Side-chain changes in a nanobody modelled against a Fusobacterium RCK N-terminal domain-containing protein

The starting design is a nanobody that lies against a largely helical surface of an RCK N-terminal domain-containing protein from Fusobacterium, using its framework as well as its CDR loops. Nothing here is measured: all structures and effects on binding are computational predictions.

Target sequence: MQEKIKVLTIGDYKDSTLENYFKDNENIEFLELALNENTEKLNNKLSNRNVVFLRSNENNLEKLLEIGKALKEKEIITVTILEEKLVIENKEILEKSFNTIFPVTKKDNVENLLLELLKTIDNIVFGVCYINLD

Starting nanobody: QVQLVESGGGLVQPGRSLRLSCAASGYDDDTHGRAWYRQAPGKQRELVASIFRNGDTVYADSVKGRFTISRDNGKNTVYLQMNSLKPEDTAVYYCNVFSYEYWGQGTQVTVSS

Here is the predicted structure of the unmutated complex.
């Protein structure tokens, strides 16, 4: 069985740019979870063989932490992107929710960062590996 | 406009207790969790305790077993019971609703002989 990357959007998500870019990609699956739902809604779609990138298209740190913790407790690898100040101030709770956190500043384009991260992981794990170090 | 008002701080001797309160207004508190943060002089603000909307709690390791967060859903108020206080607990304590745009003025806790 091939390991799959999951991109889990929590809350309403109206921008389909990432989904369109990866629409024919068999290695990346996009999932959604409403703010009033929990991870049990996804039991048939997630396993400890997955890497899950969690994001919220709303500033809802609480739900992000709750879902990340629930998945990590099931031994699912959890990843997110957060503003550096949030990472510093919430270190201990974040470590309970996420295996990896990419800190960013307010000047960074988070959507483009996620796109480039997903492109890179897809190429390294599932394709011809190119490593461009700037 | 959201307002968060912390109270209950003061000067206490080591080993004593304080109970902090945070009243919120202008925000729908029934749908979000609460957190307490603290900032000591010259330090970054850090999470102390949180209570999620589902009732789950998370504590910083430095306060686990000594501090208890609780909430009164009917009063839009969250509490932090602080027992066995230590000098390193000296800080301004802030409550937050996980929004990061709405902070109160904080309440000073000083633990000193």
């Amino acid at each position: 069985m091939q390991e799959k990357i999951k991109v889990l959007t929590i809350g309403d998500y109206k921008d389909s740019t990432l989904e369109n870019y990866f629409k024919d990609n068999e290695n990346i699956e996009f999932l959604e979870l409403a703010l009033n739902e929990n991870t049990e809604k996804l039991n048939n779609k997630l396993s400890n063989r997955n890497v899950v990138f969690l994001r919220s298209n709303e500033n809802n740190l609480e739900k992000l932490l709750e879902i990340g913790k629930a998945l990590k407790e099931k031994e699912i690898i959890t990843v997110t992107i957060l503003e550096e100040k949030l990472v510093i101030e919430n270190k201990e709770i974040l470590e309970k929710s996420f295996n990896t956190i990419f800190p960013v500043t307010k000047k960074d384009n988070v959507e483009n960062l996620l796109l480039e991260l997903l492109k890179t992981i897809d190429n390294i794990v599932f394709g011809v590996c190119y490593i461009n170090l700037d | 406009q959201v307002q968060l008002v912390e109270s209950g701080g003061g000067l206490v001797q080591p080993g004593r207790s304080l109970r902090l309160s945070c009243a919120a207004s202008g925000y729908d508190d029934d749908t979000h969790g609460r957190a307490w943060y603290r900032q000591a002089p010259g330090k970054q603000r850090e999470l102390v305790a949180s209570i999620f909307r589902n009732g789950d709690t998370v504590y910083a390791d430095s306060v686990k077993g000594r501090f208890t967060i609780s909430r009164d859903n009917g009063k839009n108020t969250v509490y932090l019971q602080m027992n066995s206080l230590k000098p390193e607990d000296t800080a301004v304590y802030y409550c937050n609703v996980f929004s990061y745009e709405y902070w109160g003025q904080g309440t000073q806790v000083t633990v000193s002989s």

Numbering is sequential along each chain and follows no antibody scheme. Binder G33 and R53 hydrogen-bond through their backbones to target E62, while binder F52 and F98 rest against it. Binder Y37, R45, L47 and Y100 make polar contacts around target E89 and N90, and binder L47, F52 and V58 cover target I93. Each variant is made from, and compared with, the best design so far, called the template.

1. Y59->N, in CDR2, leaves predicted binding essentially unchanged. The tyrosine only grazes target K96, and the asparagine is similarly marginal to target E92, suggesting that the ring contributes little at this edge of the interface. The starting design remains the template.

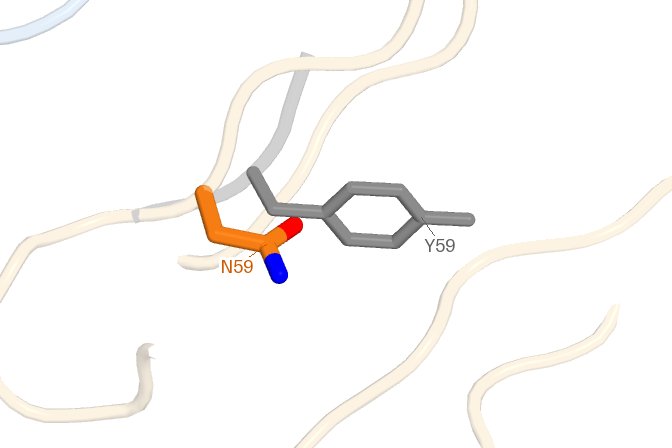
Y59->N, with the old side chain in gray and the new in orange; target residues, blue in close-ups, are too distant to be drawn here. In every panel, a dashed line is a polar contact in that particular model; the description keeps to bonds found in a majority of the models.

2. R53->Y, in CDR2, is predicted to weaken binding greatly. Besides its backbone bond to target E62, the arginine hydrogen-bonds to the backbone of target L35, despite lying near the positive target K63. The variant cannot be placed reliably, so its contacts are unknown, but a rigid ring may be unable to reproduce arginine's reach and hydrogen bonding. The change is dropped.

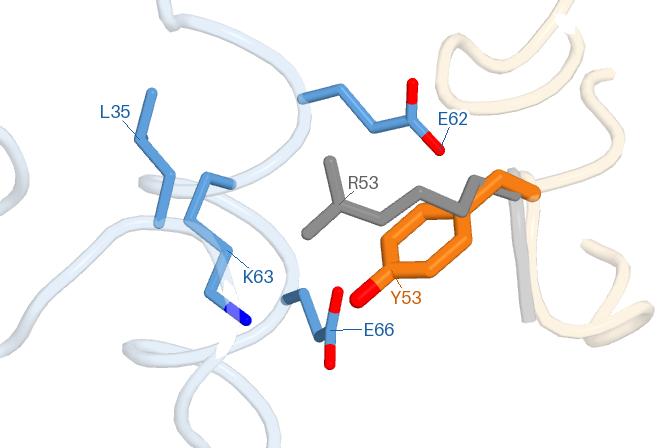
R53->Y with target L35, E62, K63 and E66.

3. F52->G, in CDR2, underperforms in silico and is not kept. Phenylalanine lies across target E62, L65, E66 and I93, whereas glycine makes no lasting contact. The backbone bond from binder R53 to target E62 also disappears, as does the packing of binder D61 against target E92. Removing this nonpolar bulk appears to loosen the interface beyond the site itself.

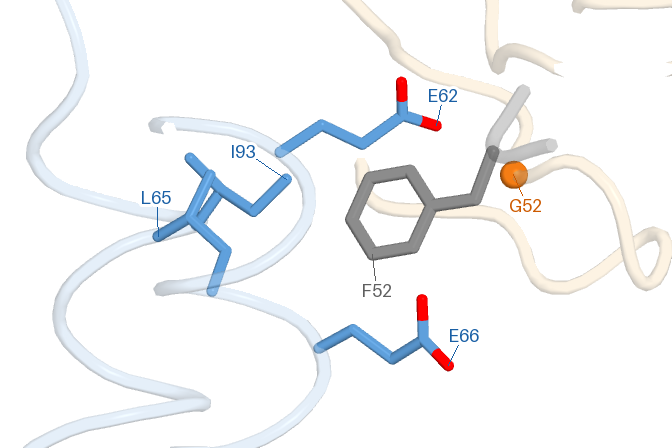
F52->G with target E62, L65, E66 and I93.

4. Y59->D is predicted to strengthen binding. Where tyrosine skims target K96, aspartate skims both K96 and E92. Its negative charge might benefit from the lysine, but no salt bridge forms and the glutamate is also near, so the contacts do not establish a cause. This variant becomes the template.

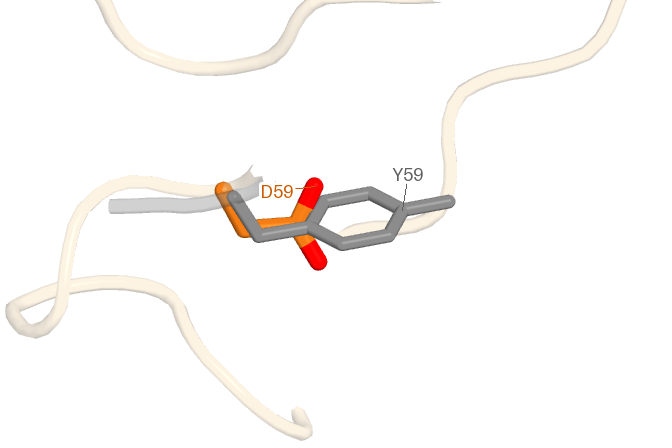
Y59->D, with no target residue near enough to be drawn.

5. R53->E is computed to be strongly unfavorable. Reversing the charge could in principle relieve repulsion from target K63, yet the model finds no dependable binding arrangement. Glutamate cannot donate a side-chain hydrogen bond to the backbone of target L35, and it would bring negative charge near target E62 and E66; either may contribute. R53 stays.

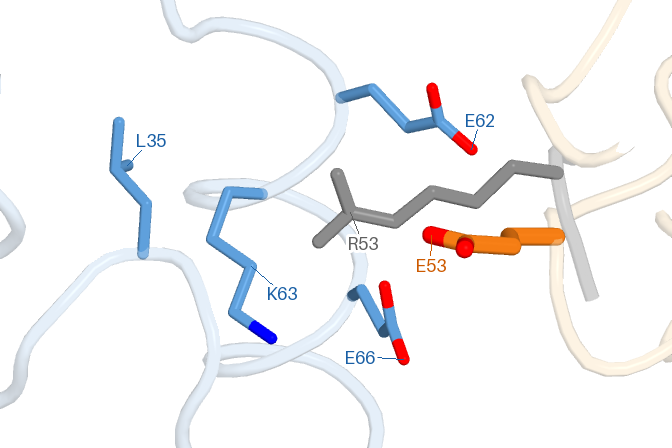
R53->E with target L35, E62, K63 and E66.

6. F98->M, in CDR3, is predicted to diminish binding. In the current template the ring meets target E62, L65 and I93, but methionine retains only E62. Binder R53 no longer sits close to the like-charged target K63, which apparently does not make up for the lost nonpolar contact. The template keeps F98.

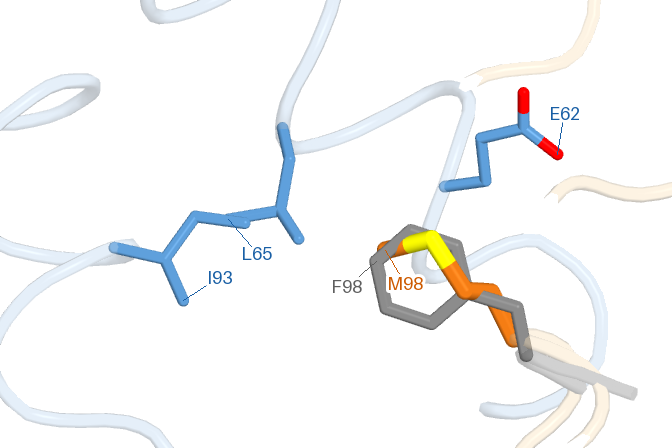
F98->M with target E62, L65 and I93.

7. G33->S, D59->F and Y100->H together underperform by a wide margin in silico. In the template, the G33 backbone bonds to target E62, D59 is peripheral, and Y100 leans on target L86 and E89 while hydrogen-bonding to the latter. The variant has no trustworthy docked structure, and the loss cannot be assigned to any single change. None is carried forward.

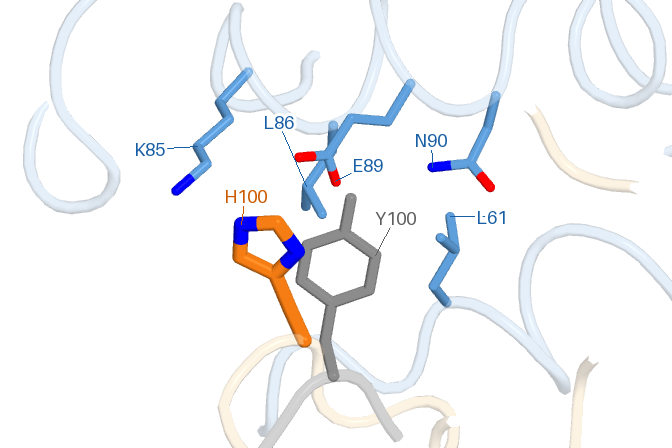
Y100->H with target L61, K85, L86, E89 and N90.

8. G33->S, V58->S and Y100->K are jointly predicted to weaken binding severely. The original residues contact target E62, I93 and the L86/E89 pair, respectively, and the position of their replacements is uncertain. Sharing G33->S with variant 7 makes that change a suspect, but reduced nonpolar cover of target I93 or loss of the tyrosine could also matter. The template is unchanged.

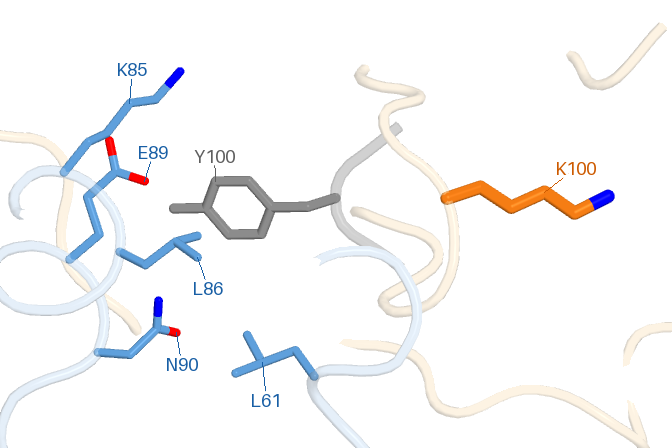
Y100->K, laid onto the template's pose, with target L61, K85, L86, E89 and N90.

9. R53->Y, now in the template carrying D59, is again computed to be highly unfavorable. The arginine's links to target L35 and E62 give way to a complex that cannot be modelled with confidence. As the result matches variant 2, D59 evidently does not compensate, and arginine is retained.

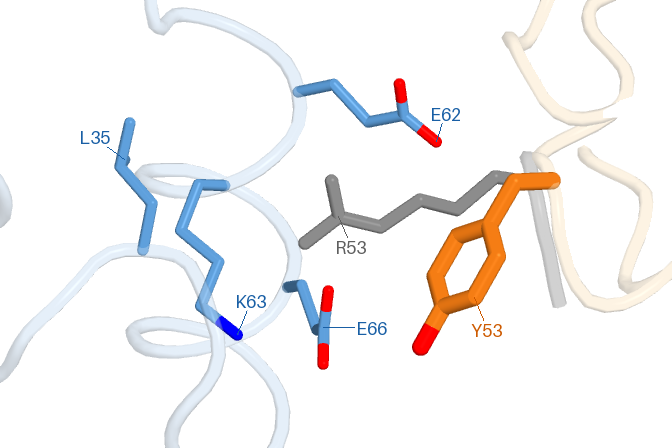
R53->Y, superimposed on the template's pose, with target L35, E62, K63 and E66.

10. F52->N is predicted to diminish binding sharply and is discarded. The ring's contacts with target E62, L65, E66 and I93 have no reliable counterpart in the variant, whose placement is unresolved. A short polar amide is probably a poor partner for the leucine and isoleucine, consistent with the need for nonpolar bulk suggested by glycine.

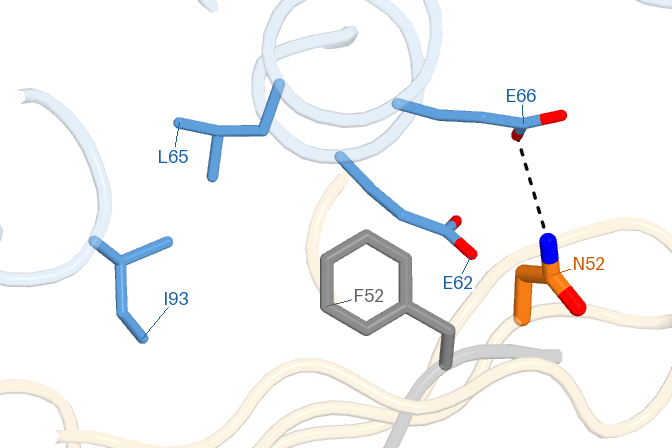
F52->N with target E62, L65, E66 and I93.

11. D59->F is computed to be unfavorable. Aspartate's glancing contacts with target E92 and K96 reduce to E92 alone, and binder Q44 loses its contact with target I88. Aspartate thus fares better than the uncharged residues tried here, which hints at an electrostatic benefit, although such faint contacts are weak evidence. D59 is kept.

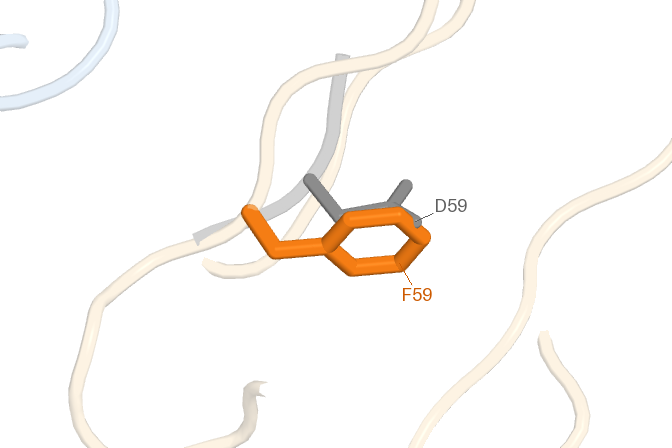
D59->F, with no target residue within drawing distance.

12. G33->D, in CDR1, heavily underperforms in silico. Glycine brings its backbone within hydrogen-bonding distance of target E62, whereas the variant settles into no credible pose. An added side chain may obstruct that close approach, and a carboxylate would also be expected to repel the glutamate. Glycine remains.

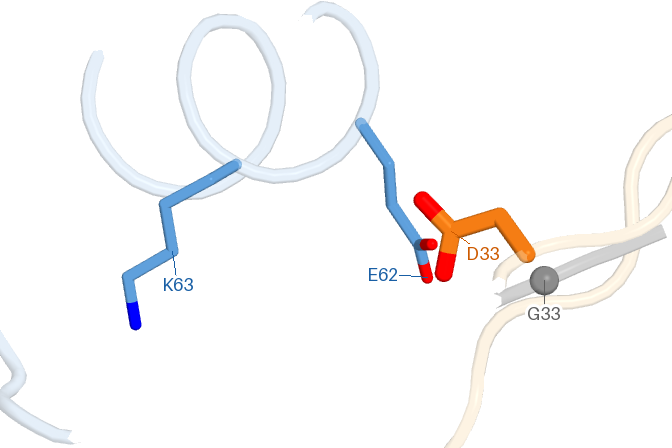
G33->D, laid onto the template's pose, with target E62 and K63.

13. F98->R is predicted to weaken binding drastically and is not adopted. Phenylalanine covers target E62, L65 and I93, but with arginine the binding geometry becomes uncertain. Any attraction to E62 is presumably outweighed by the cost of burying a charge beside nonpolar residues. Taken with the milder loss for methionine, this suggests that both hydrophobicity and ring shape count.

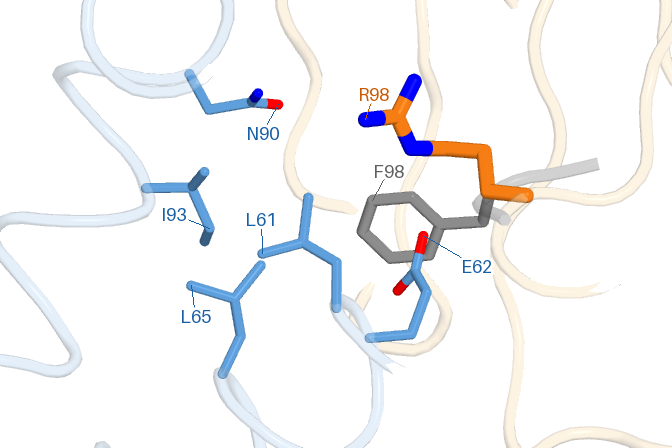
F98->R with target L61, E62, L65, N90 and I93.

14. T31->K, F52->M and Y100->R in combination are predicted to boost binding. Binder position 31 has no persistent target contact before or after. M52 keeps the contacts with target E62 and E66 but not those with L65 and I93. R100 still rests on target L86 and exchanges tyrosine's contacts with target E89 for a salt bridge to target E83, although it approaches the positive target K107. Elsewhere, binder D56 gains a salt bridge to target K69. The new charge pairs are a plausible source of the gain, but no change is tested alone. All three enter the template.

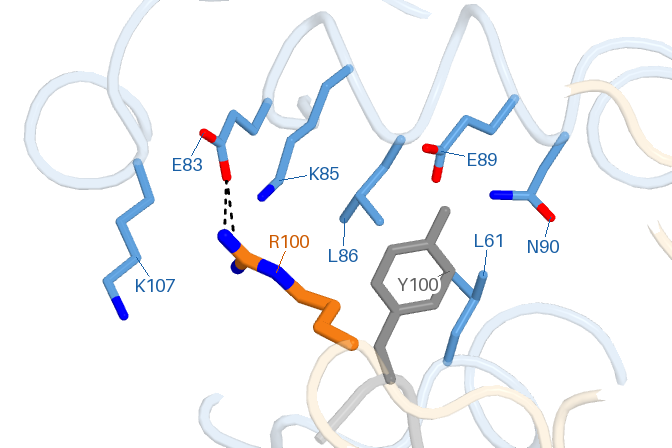
Y100->R with target L61, E83, K85, L86, E89, N90 and K107.

15. D29->F, in CDR1, is computed to be roughly neutral. Neither residue engages the target consistently, which probably explains why so large a shift in size and charge matters little. The template retains D29.

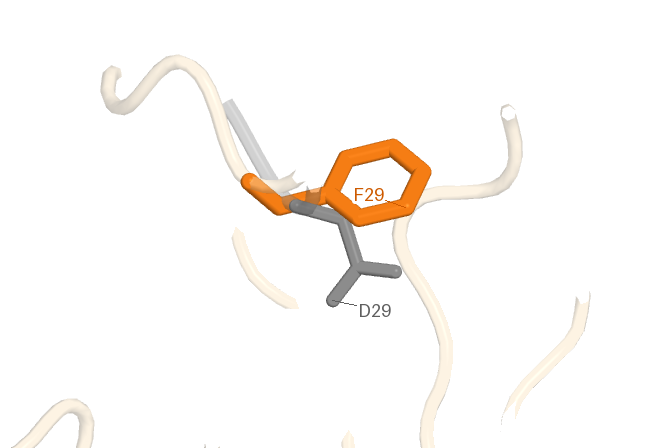
D29->F, with no target residue close enough to appear.

16. V58->F, in CDR2, outperforms the template in silico. Valine at this stage touches target I93 and K96, and the larger ring extends that contact to target E92. Binder D61 also gains packing against E92, while binder R53 and F98 lose packing against target E62 and I93, respectively. Broader cover of the isoleucine and the aliphatic parts of its charged neighbors seems to outweigh those losses. The change is kept.

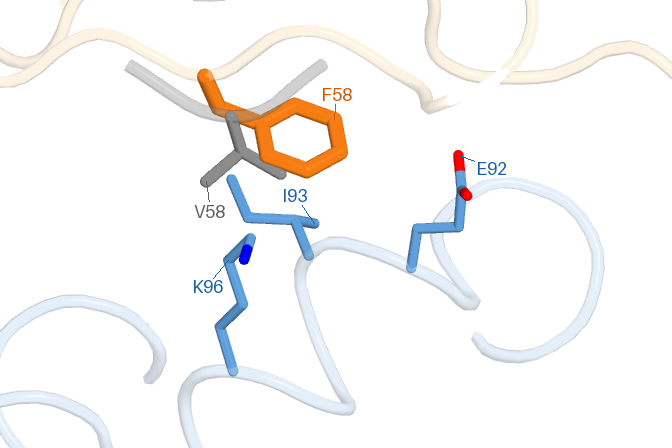
V58->F with target E92, I93 and K96.

The best design overall is variant 16, which carries T31->K, F52->M, V58->F, Y59->D and Y100->R. It far outperforms the starting design in silico, and its interface is modelled with confidence.

Final nanobody: QVQLVESGGGLVQPGRSLRLSCAASGYDDDKHGRAWYRQAPGKQRELVASIMRNGDTFDADSVKGRFTISRDNGKNTVYLQMNSLKPEDTAVYYCNVFSREYWGQGTQVTVSS

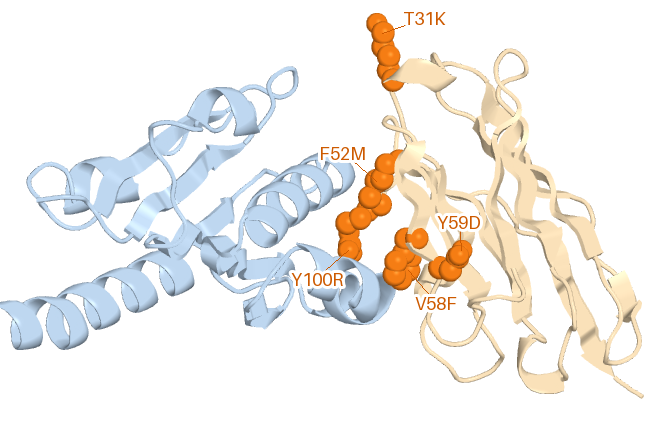
The whole final complex, with the target in pale blue, the binder in pale orange and the side chains that differ from the start as orange spheres.

The predictions favor a binder that hydrogen-bonds to target E62 and covers the nonpolar surface beside it. This calls for glycine at binder position 33, arginine at 53 and phenylalanine at 98, whose ring meets target L61, E62 and L65 in the final model. Position 52 suits a sizeable nonpolar residue, either phenylalanine or, as tested alongside other changes, methionine, which ends up against target E62 and L65. Around target E92, I93 and K96, phenylalanine is preferred to valine at binder position 58. Binder framework residues Y37, Q44, R45, L47 and D61 hold the stretch from target I88 to I93, though none is varied here.

At the margins, the predictions favor aspartate at binder position 59. Arginine at 100 belongs to a favorable combination, but neither its salt bridge nor that of binder D56 appears among the final contacts, so its role is less secure. The substitutions to avoid in the binder are aspartate at 33, glutamate or tyrosine at 53, glycine or asparagine at 52, phenylalanine at 59, and methionine or especially arginine at 98. Serine at 33 also warrants caution, although it is seen only in combination.